# Mutating a minibinder against a Chloroflexota cupin

The target is a cupin type-2 domain-containing protein from Chloroflexota.

Target sequence: MPTMQYVRREQSARARSESDIFIGQVSSQMLNANPQYRVSEVAFSAGGRTKWHTHTFHQVLVITEGRGVVATEDEERHVTPGDVLYIEPGTRHWHGAEPDAAMTHLSLNGEGETSW

Starting binder sequence: MKKKITKREAYRAYNELLDELEKDPDLNDVANDIVEVFNILVKNPGIKEKTYEAFYNALSGKLEDEELKKLLKRFFDFVKENREELKEIFR

The predicted pose of the binder on its target:
């Protein structure tokens, strides 16, 4: 039966990630359970970031707190709250916090895999 | 004549090192150490120069690739040589 899912974003609900994709301290909270449209919040401690990686799915990043960087092979963009980035499937990229500031973003991910 | 470094130059030095370290999963601990050590050093420019050497020796001892050791040395020299500006940049 179709319905609505509700989750409040809470710092205390974030769990520290031990994934090999991350450098530094990173935590996250899943905000829904729909595999076709996965929504999560990811918080990077200062200087933390992802490794370079690709997705087979479409990704949207919405910056909600702090200062960060989203980089592709062609561009390095410094980001602040309110910035929205669309990352096409197959695009090599990394993202994370600036070395002196934390950063938090929402990730809206399609269905698929991540490779690094 | 020594030019003042920019915030962008400092970010590039930091992230170029991390870019190289991430290529080898066996070096993840070194990459994580760099995140922490960089924070310590930029916030404490009064640390004695021999401490920079000690951090370099400790981390380089975990590396086998001579080109990575050279990159690591340049990173620590960059942080040491610009320590007063880095504190102001990353205040």
């Amino acid at each position: 039966m179709p319905t609505m899912q509700y989750v409040r974003r809470e710092q205390s609900a974030r769990a520290r990630s031990e994934s090999d994709i991350f450098i530094g301290q990173v935590s996250s909270q899943m905000l829904n359970a729909n595999p076709q449209y996965r929504v999560s919040e990811v918080a990077f401690s200062a200087g933390g970031r992802t490794k370079w990686h690709t997705h087979t799915f479409h990704q949207v990043l919405v910056i909600t707190e702090g200062r960060g960087v989203v980089a592709t092979e062609d561009e390095e963009r410094h980001v602040t709250p309110g910035d929205v980035l669309y990352i096409e499937p197959g695009t090599r990229h990394w993202h994370g916090a600036e070395p002196d500031a934390a950063m938090t973003h929402l990730s809206l991910n399609g269905e698929g895999e991540t490779s690094w | 004549m020594k030019k003042k470094i920019t915030k962008r130059e400092a970010y590039r030095a930091y992230n170029e090192l991390l870019d190289e370290l991430e290529k080898d999963p066996d070096l993840n601990d070194v990459a994580n150490d760099i995140v922490e050590v960089f924070n310590i050093l930029v916030k404490n420019p009064g640390i004695k120069e021999k401490t920079y050497e000690a951090f370099y020796n400790a981390l380089s001892g975990k590396l086998e690739d001579e080109e990575l050791k050279k990159l690591l040395k340049r990173f620590f020299d960059f942080v040491k040589e610009n320590r007063e500006e880095l504190k102001e940049i990353f205040r």

All structures and binding effects described here are computed predictions, not measurements.

## Design 1: L18R

In terms of predicted binding, L18R is a large step backward from the starting baseline. L18, on the binder's helix 1, rests against target I23 and R49. The arginine variant cannot be placed on the target with confidence, so its contacts are unknown. A likely problem is that it trades a hydrophobic contact for a positive charge beside the target's own arginine.

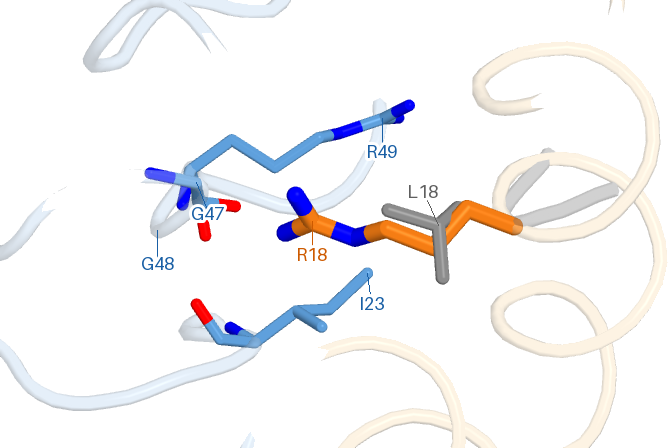
L18R laid onto the baseline pose near target I23, G47 and R49, with the old side chain gray, the new one orange and target residues blue. Dashes in these pictures mark polar contacts in a single prediction; some don't hold up in repeat predictions, and the text doesn't count them.

## Design 2: D19Q/E22W/N28R

If the binder undergoes D19Q/E22W/N28R, its complex with the target is expected to form far less readily. In the baseline, binder D19 and E22 both form salt bridges with target R49 and hydrogen bonds with W52, while binder N28 hydrogen-bonds to target D20 and K51. No reliable binding geometry emerges for the variant. Removing two acids and adding an arginine probably suits this basic patch poorly, though no single mutation can be blamed.

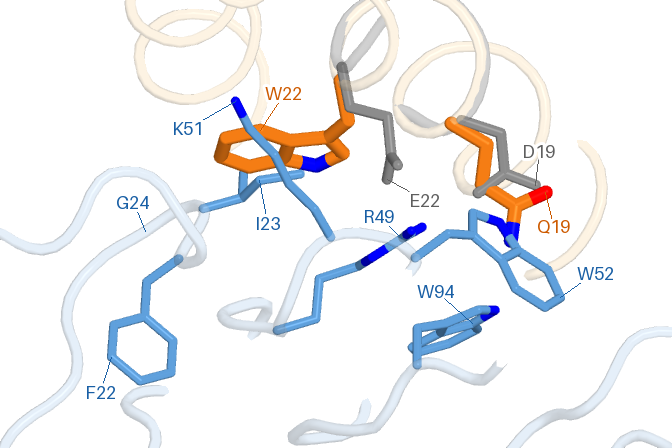
E22W and D19Q laid onto the baseline pose, near target residues including R49, K51 and W52.

## Design 3: Y14F

With Y14F, the predicted affinity of the binder for the target falls. Y14, on helix 1, lies against target G47 and P99 and hydrogen-bonds to the G47 backbone. Phenylalanine keeps both packing contacts but cannot make that bond, which suggests that the hydroxyl itself contributes.

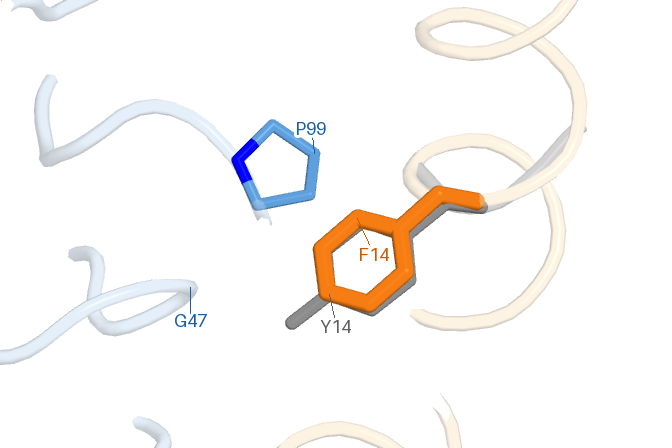
Y14F beside target G47 and P99.

## Design 4: D19L

For the D19L variant, the modelled strength of binding shrinks sharply. This helix 1 aspartate pairs with target R49 and hydrogen-bonds to W52, whereas leucine only grazes target W52 and R92. Binder Y14 also loses its bond to target G47 and its packing against P99. New contacts from binder K7, N39 and K43 do not compensate, so the salt bridge may help hold the whole helix in position.

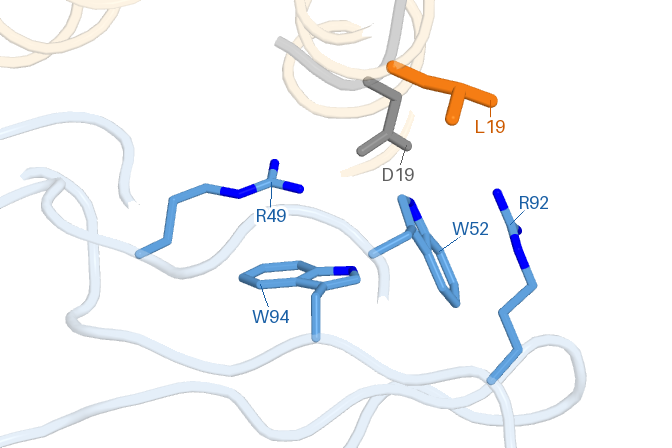
D19L among target R49, W52, R92 and W94.

## Design 5: S60A

Consider S60A. Relative to the baseline, the computed affinity is neither appreciably raised nor lowered. Position 60 is on the binder's helix 3, where neither serine nor alanine keeps up any contact with the target. S60 stays.

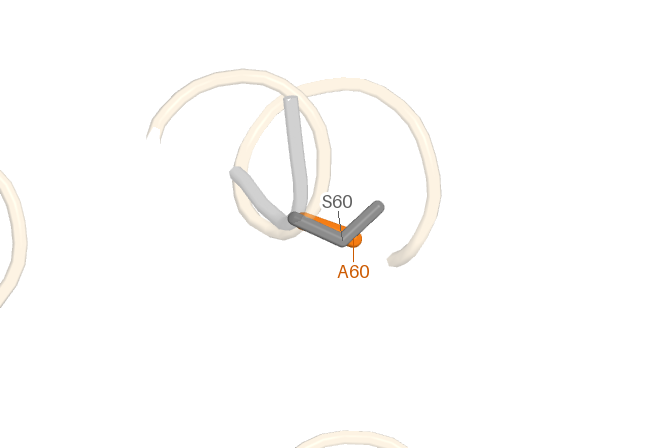
S60A, with no target residue close enough to draw.

## Design 6: E22V

In terms of predicted binding, E22V is neither a clear gain nor a clear loss. Valine at this helix 1 position gives up the salt bridge to target R49 and the contacts with W52, but it still packs against target K51 and now meets I23. Binder L18 also loses contact with target R49. The new hydrophobic packing may offset these losses, or this salt bridge may simply be worth little. The baseline keeps E22.

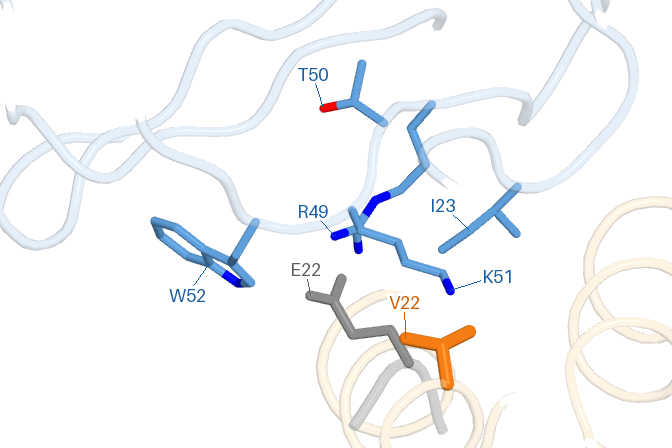
E22V near target I23, R49, K51 and W52.

## Design 7: D19Y

If the binder takes on D19Y, the complex is predicted to form less readily. Tyrosine lies against target W52 but loses the aspartate's hydrogen bond to it and the salt bridge to R49. Binder K7 and N15 pick up contacts, while Y14 loses its bond to target G47 and L18 comes away from target I23. Aromatic packing may explain why tyrosine costs less than leucine here, but neither replaces the acid.

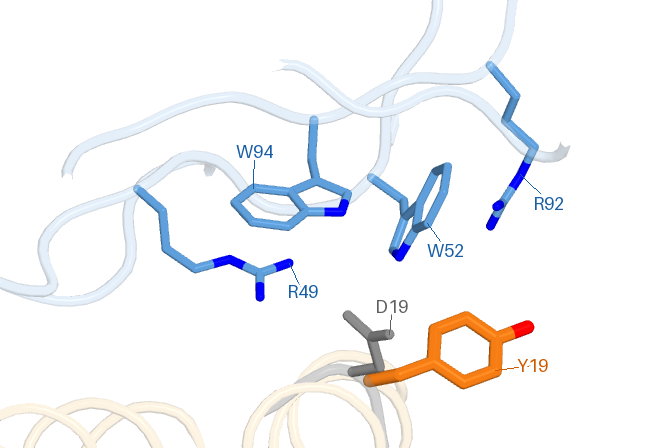
D19Y among target R49, W52, R92 and W94.

## Design 8: F90S

With F90S, the modelled affinity rises, and this design becomes the baseline. F90, in the binder's C-terminal loop, packs against target P99 and D100, while serine makes no lasting contact. Other residues adjust: binder Y11 leaves target H78, both Y11 and binder I89 meet target D100, and binder N39 hydrogen-bonds to the backbone of target A46. Removing the bulky ring plausibly lets these residues settle against the target.

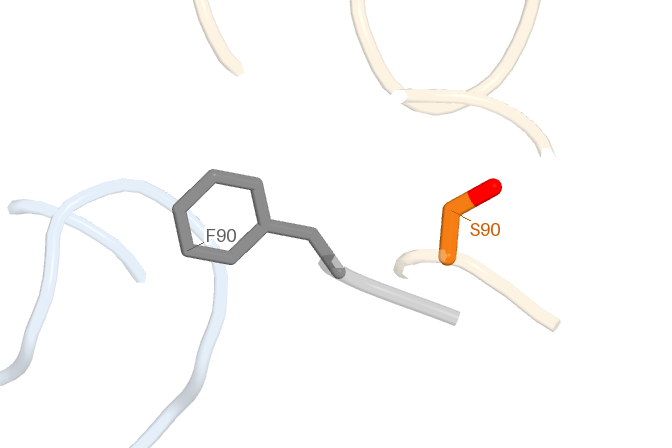
F90S, with the old binder laid onto the new pose and no target residue close enough to draw.

## Design 9: Y11F/N15W/I89R

For the Y11F/N15W/I89R variant, the predicted strength of binding grows, and all three mutations are carried forward. On helix 1, N15 hydrogen-bonds to target R49 and touches W94. Tryptophan exchanges that bonding for broad packing across target V69, E76, H78, W94 and P99. Binder F11 stays against target P99 and D100 without the tyrosine's hydrogen bond to D100. In the binder's loop, R89 leaves target D100 and bonds through its backbone to target R67. Binder N28 also loses its bond to target D20.

The extra surface covered by tryptophan is an attractive explanation, but the mutations arrive together and its share is not isolated.

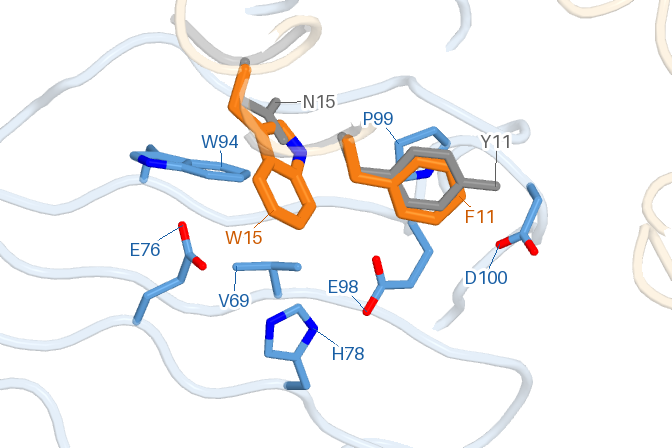
N15W and Y11F with target residues including V69, H78, W94, P99 and D100.

## Design 10: N32D/N39V/S90F

Consider N32D/N39V/S90F. Relative to the new baseline, the predicted affinity is lowered. On helix 2, D32 preserves the hydrogen bond to the backbone of target G24, but V39 cannot reproduce the asparagine's bond to target A46 and only brushes that residue. Binder F90 packs against target A46 and D100. The lost hydrogen bond is one possible cause, as are the added charge and the returning ring.

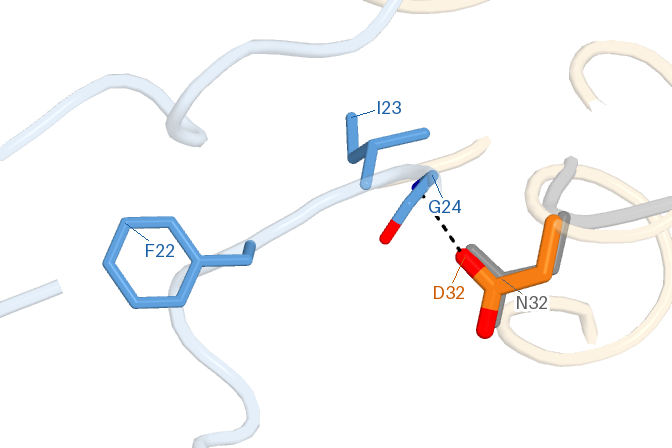
N32D beside target F22, I23 and G24.

## Design 11: F38L

In terms of computed binding, F38L is an improvement, and it joins the baseline. Both side chains at this helix 2 position pack against target P99, and nearby binder V35 gains a contact with target I23. The smaller leucine may let the helix sit more snugly while still offering the proline a hydrophobic partner.

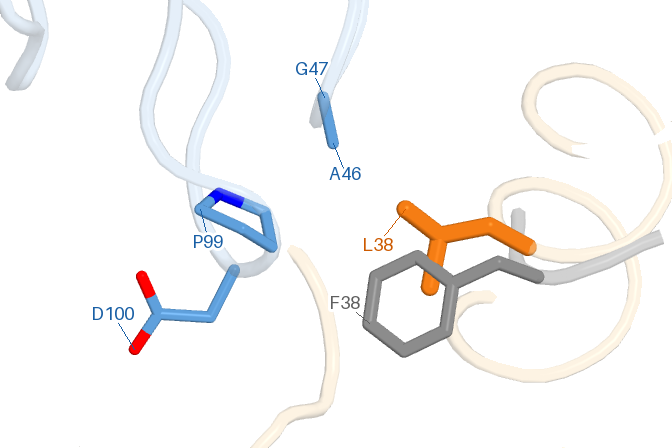
F38L near target A46, G47, P99 and D100.

## Design 12: N32D/N39V/R89I

If the binder undergoes N32D/N39V/R89I, the complex is expected to form much less readily. Binder D32 again keeps the bond to target G24, and V39 again forfeits the one to target A46. Binder V35 slips off target I23, while W15 gains target E98. Neither arginine nor isoleucine at binder position 89 holds a consistent contact here, so the contacts do not fully explain the size of the drop.

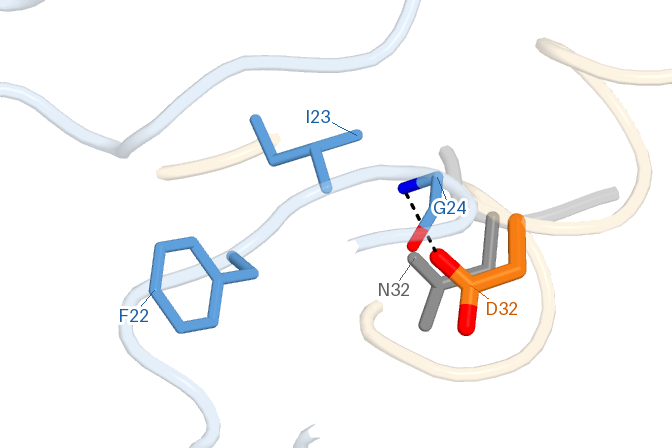
N32D, from N32D/N39V/R89I, with target F22, I23 and G24.

## Design 13: S90F

With S90F alone, the predicted affinity stays about where it was. Phenylalanine reaches target A46, where serine has no regular partner, but it does not regain its original place on target P99 and D100. The earlier advantage of serine therefore seems to depend on the surrounding binder sequence, which has since changed. S90 is retained.

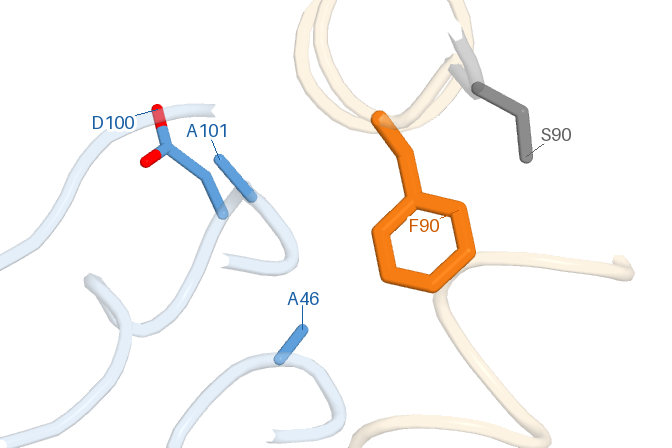
S90F near target A46, D100 and A101, with the old binder laid onto the new pose.

## Design 14: L18G

For the L18G variant, the computed strength of binding shrinks. Glycine hardly reaches target I23 and R49, which leucine covers, and new contacts from binder W15 to target R49 and E98 do not make up the difference. Glycine may also loosen helix 1. Together with L18R, this points to a need for hydrophobic bulk at position 18.

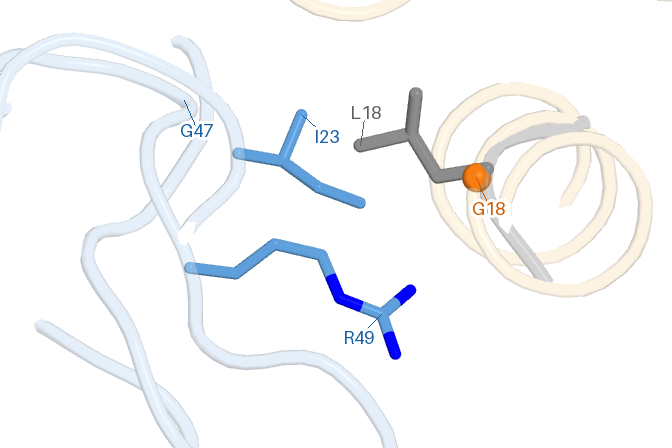
L18G beside target I23, G47 and R49.

## Design 15: N32D/N39V/S90F

Consider N32D/N39V/S90F again, now on the baseline containing L38. The modelled affinity is lowered. Binder D32 still bonds to target G24, F90 meets target A46 and D100, and W15 gains target E98. However, V39 lacks the bond to target A46, and binder V35 loses target I23. Because S90F alone is about neutral on this baseline, suspicion falls on the N32D/N39V pair, whose members are never tested separately.

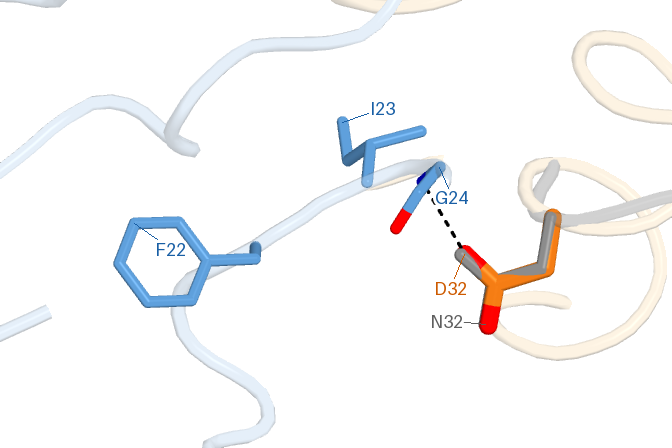
N32D, from N32D/N39V/S90F, with target F22, I23 and G24.

## Design 16: L86I

In terms of predicted binding, L86I is roughly level with the baseline. Leucine and isoleucine at this helix 4 position both rest against target D100, so the contact appears tolerant of a change in branching. L86 stays.

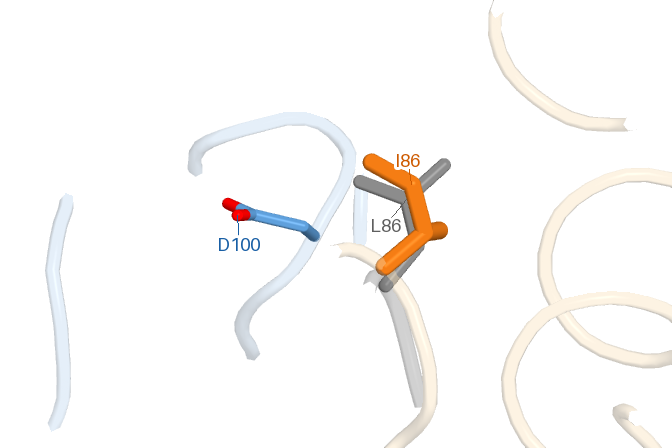
L86I next to target D100.

## Design 17: D19Y/N32Q/E88G

If the binder acquires D19Y/N32Q/E88G, the complex is predicted to form less readily. The longer Q32 hydrogen-bonds to the backbones of target F22 and G24 and packs against I23, while E88G removes only glancing contacts from the binder's loop. Y19 again trades the salt bridge to target R49 and the hydrogen bond to W52 for packing on W52. Binder E22 stops packing against target W52, N28 loses its bond to target K51, and V35 leaves target I23. D19Y is unfavorable by itself on the starting design, so it could be masking a benefit from Q32, but that remains untested.

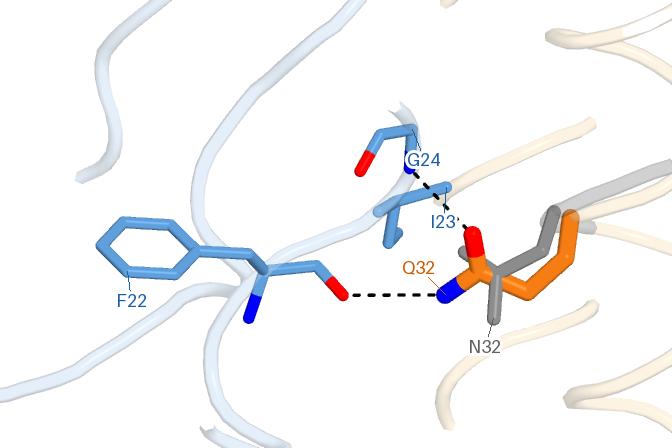
N32Q alongside target F22, I23 and G24.

## Design 18: F11Y

With F11Y, the computed affinity stays essentially unchanged. The ring still lies on target P99 and D100, and the restored hydroxyl bonds to D100. Binder S90 gains a backbone bond with that same aspartate. Binder K7 loses its salt bridge to it, but also escapes the like charge of target R67. These changes may roughly cancel, and F11 is kept.

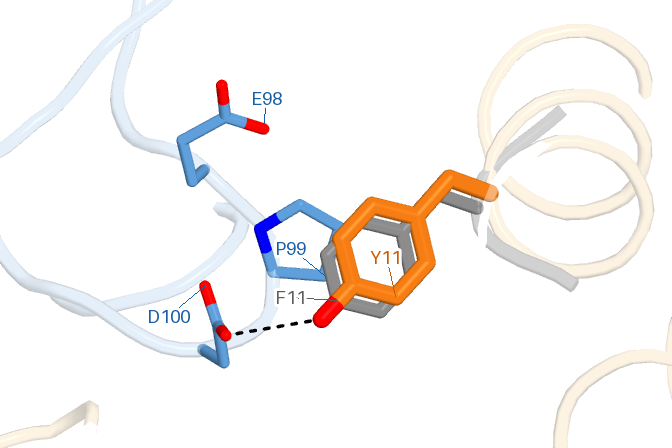
F11Y against target E98, P99 and D100.

## Design 19: N28T

For the N28T variant, the predicted strength of binding holds about steady. N28, on helix 2, hydrogen-bonds to target D20 and K51, while threonine makes only marginal contact with them. Binder V35 also loses target I23. These hydrogen bonds seem to add little, perhaps because water can satisfy the same groups. N28 remains.

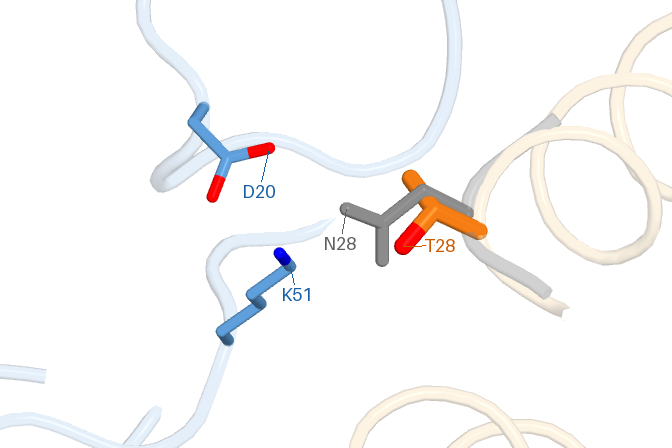
N28T near target D20 and K51.

## The resulting binder

The best design overall is the one from design 11, carrying Y11F/N15W/F38L/I89R/F90S. It is predicted to bind far better than the starting binder, and its interface is modelled with confidence.

Final binder sequence: MKKKITKREAFRAYWELLDELEKDPDLNDVANDIVEVLNILVKNPGIKEKTYEAFYNALSGKLEDEELKKLLKRFFDFVKENREELKERSR

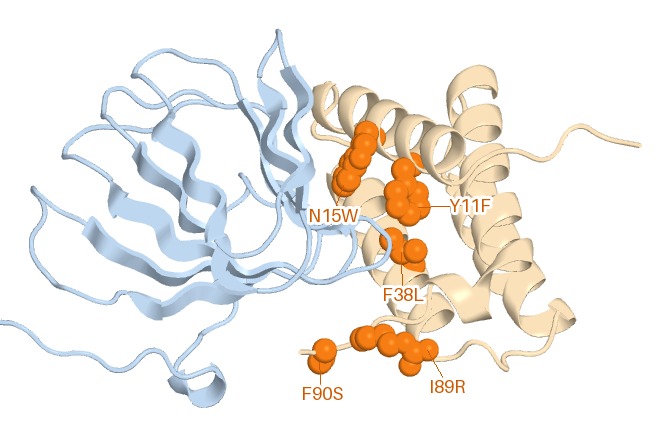
The whole final complex, with the target pale blue, the binder pale orange and the side chains that differ from the start as orange spheres.

## What this target wants from a binder

The predictions favor a helix 1 with an aspartate at 19 for target R49 and W52, a hydrophobic leucine at 18 for target I23 and R49, and a tyrosine at 14 whose hydroxyl reaches the backbone of target G47. Tryptophan at 15, spread over target V69, W94 and P99, belongs to a favorable combination, and position 11 accepts either phenylalanine or tyrosine.

On helix 2, they favor leucine over phenylalanine at 38, against target P99, and keeping the asparagines at 32 and 39, which bond to the target backbone at G24 and A46. Arginine at binder position 89 is worth retaining, although the evidence comes only from combined mutations. Binder positions 22, 28, 60 and 86 tolerate the single substitutions tried, and serine at 90 is as good as or better than phenylalanine, depending on context.

The changes to avoid, by these predictions, are arginine or glycine at binder position 18, removal of the Y14 hydroxyl, the N32D/N39V pair, and loss of the acid at 19 that faces target R49.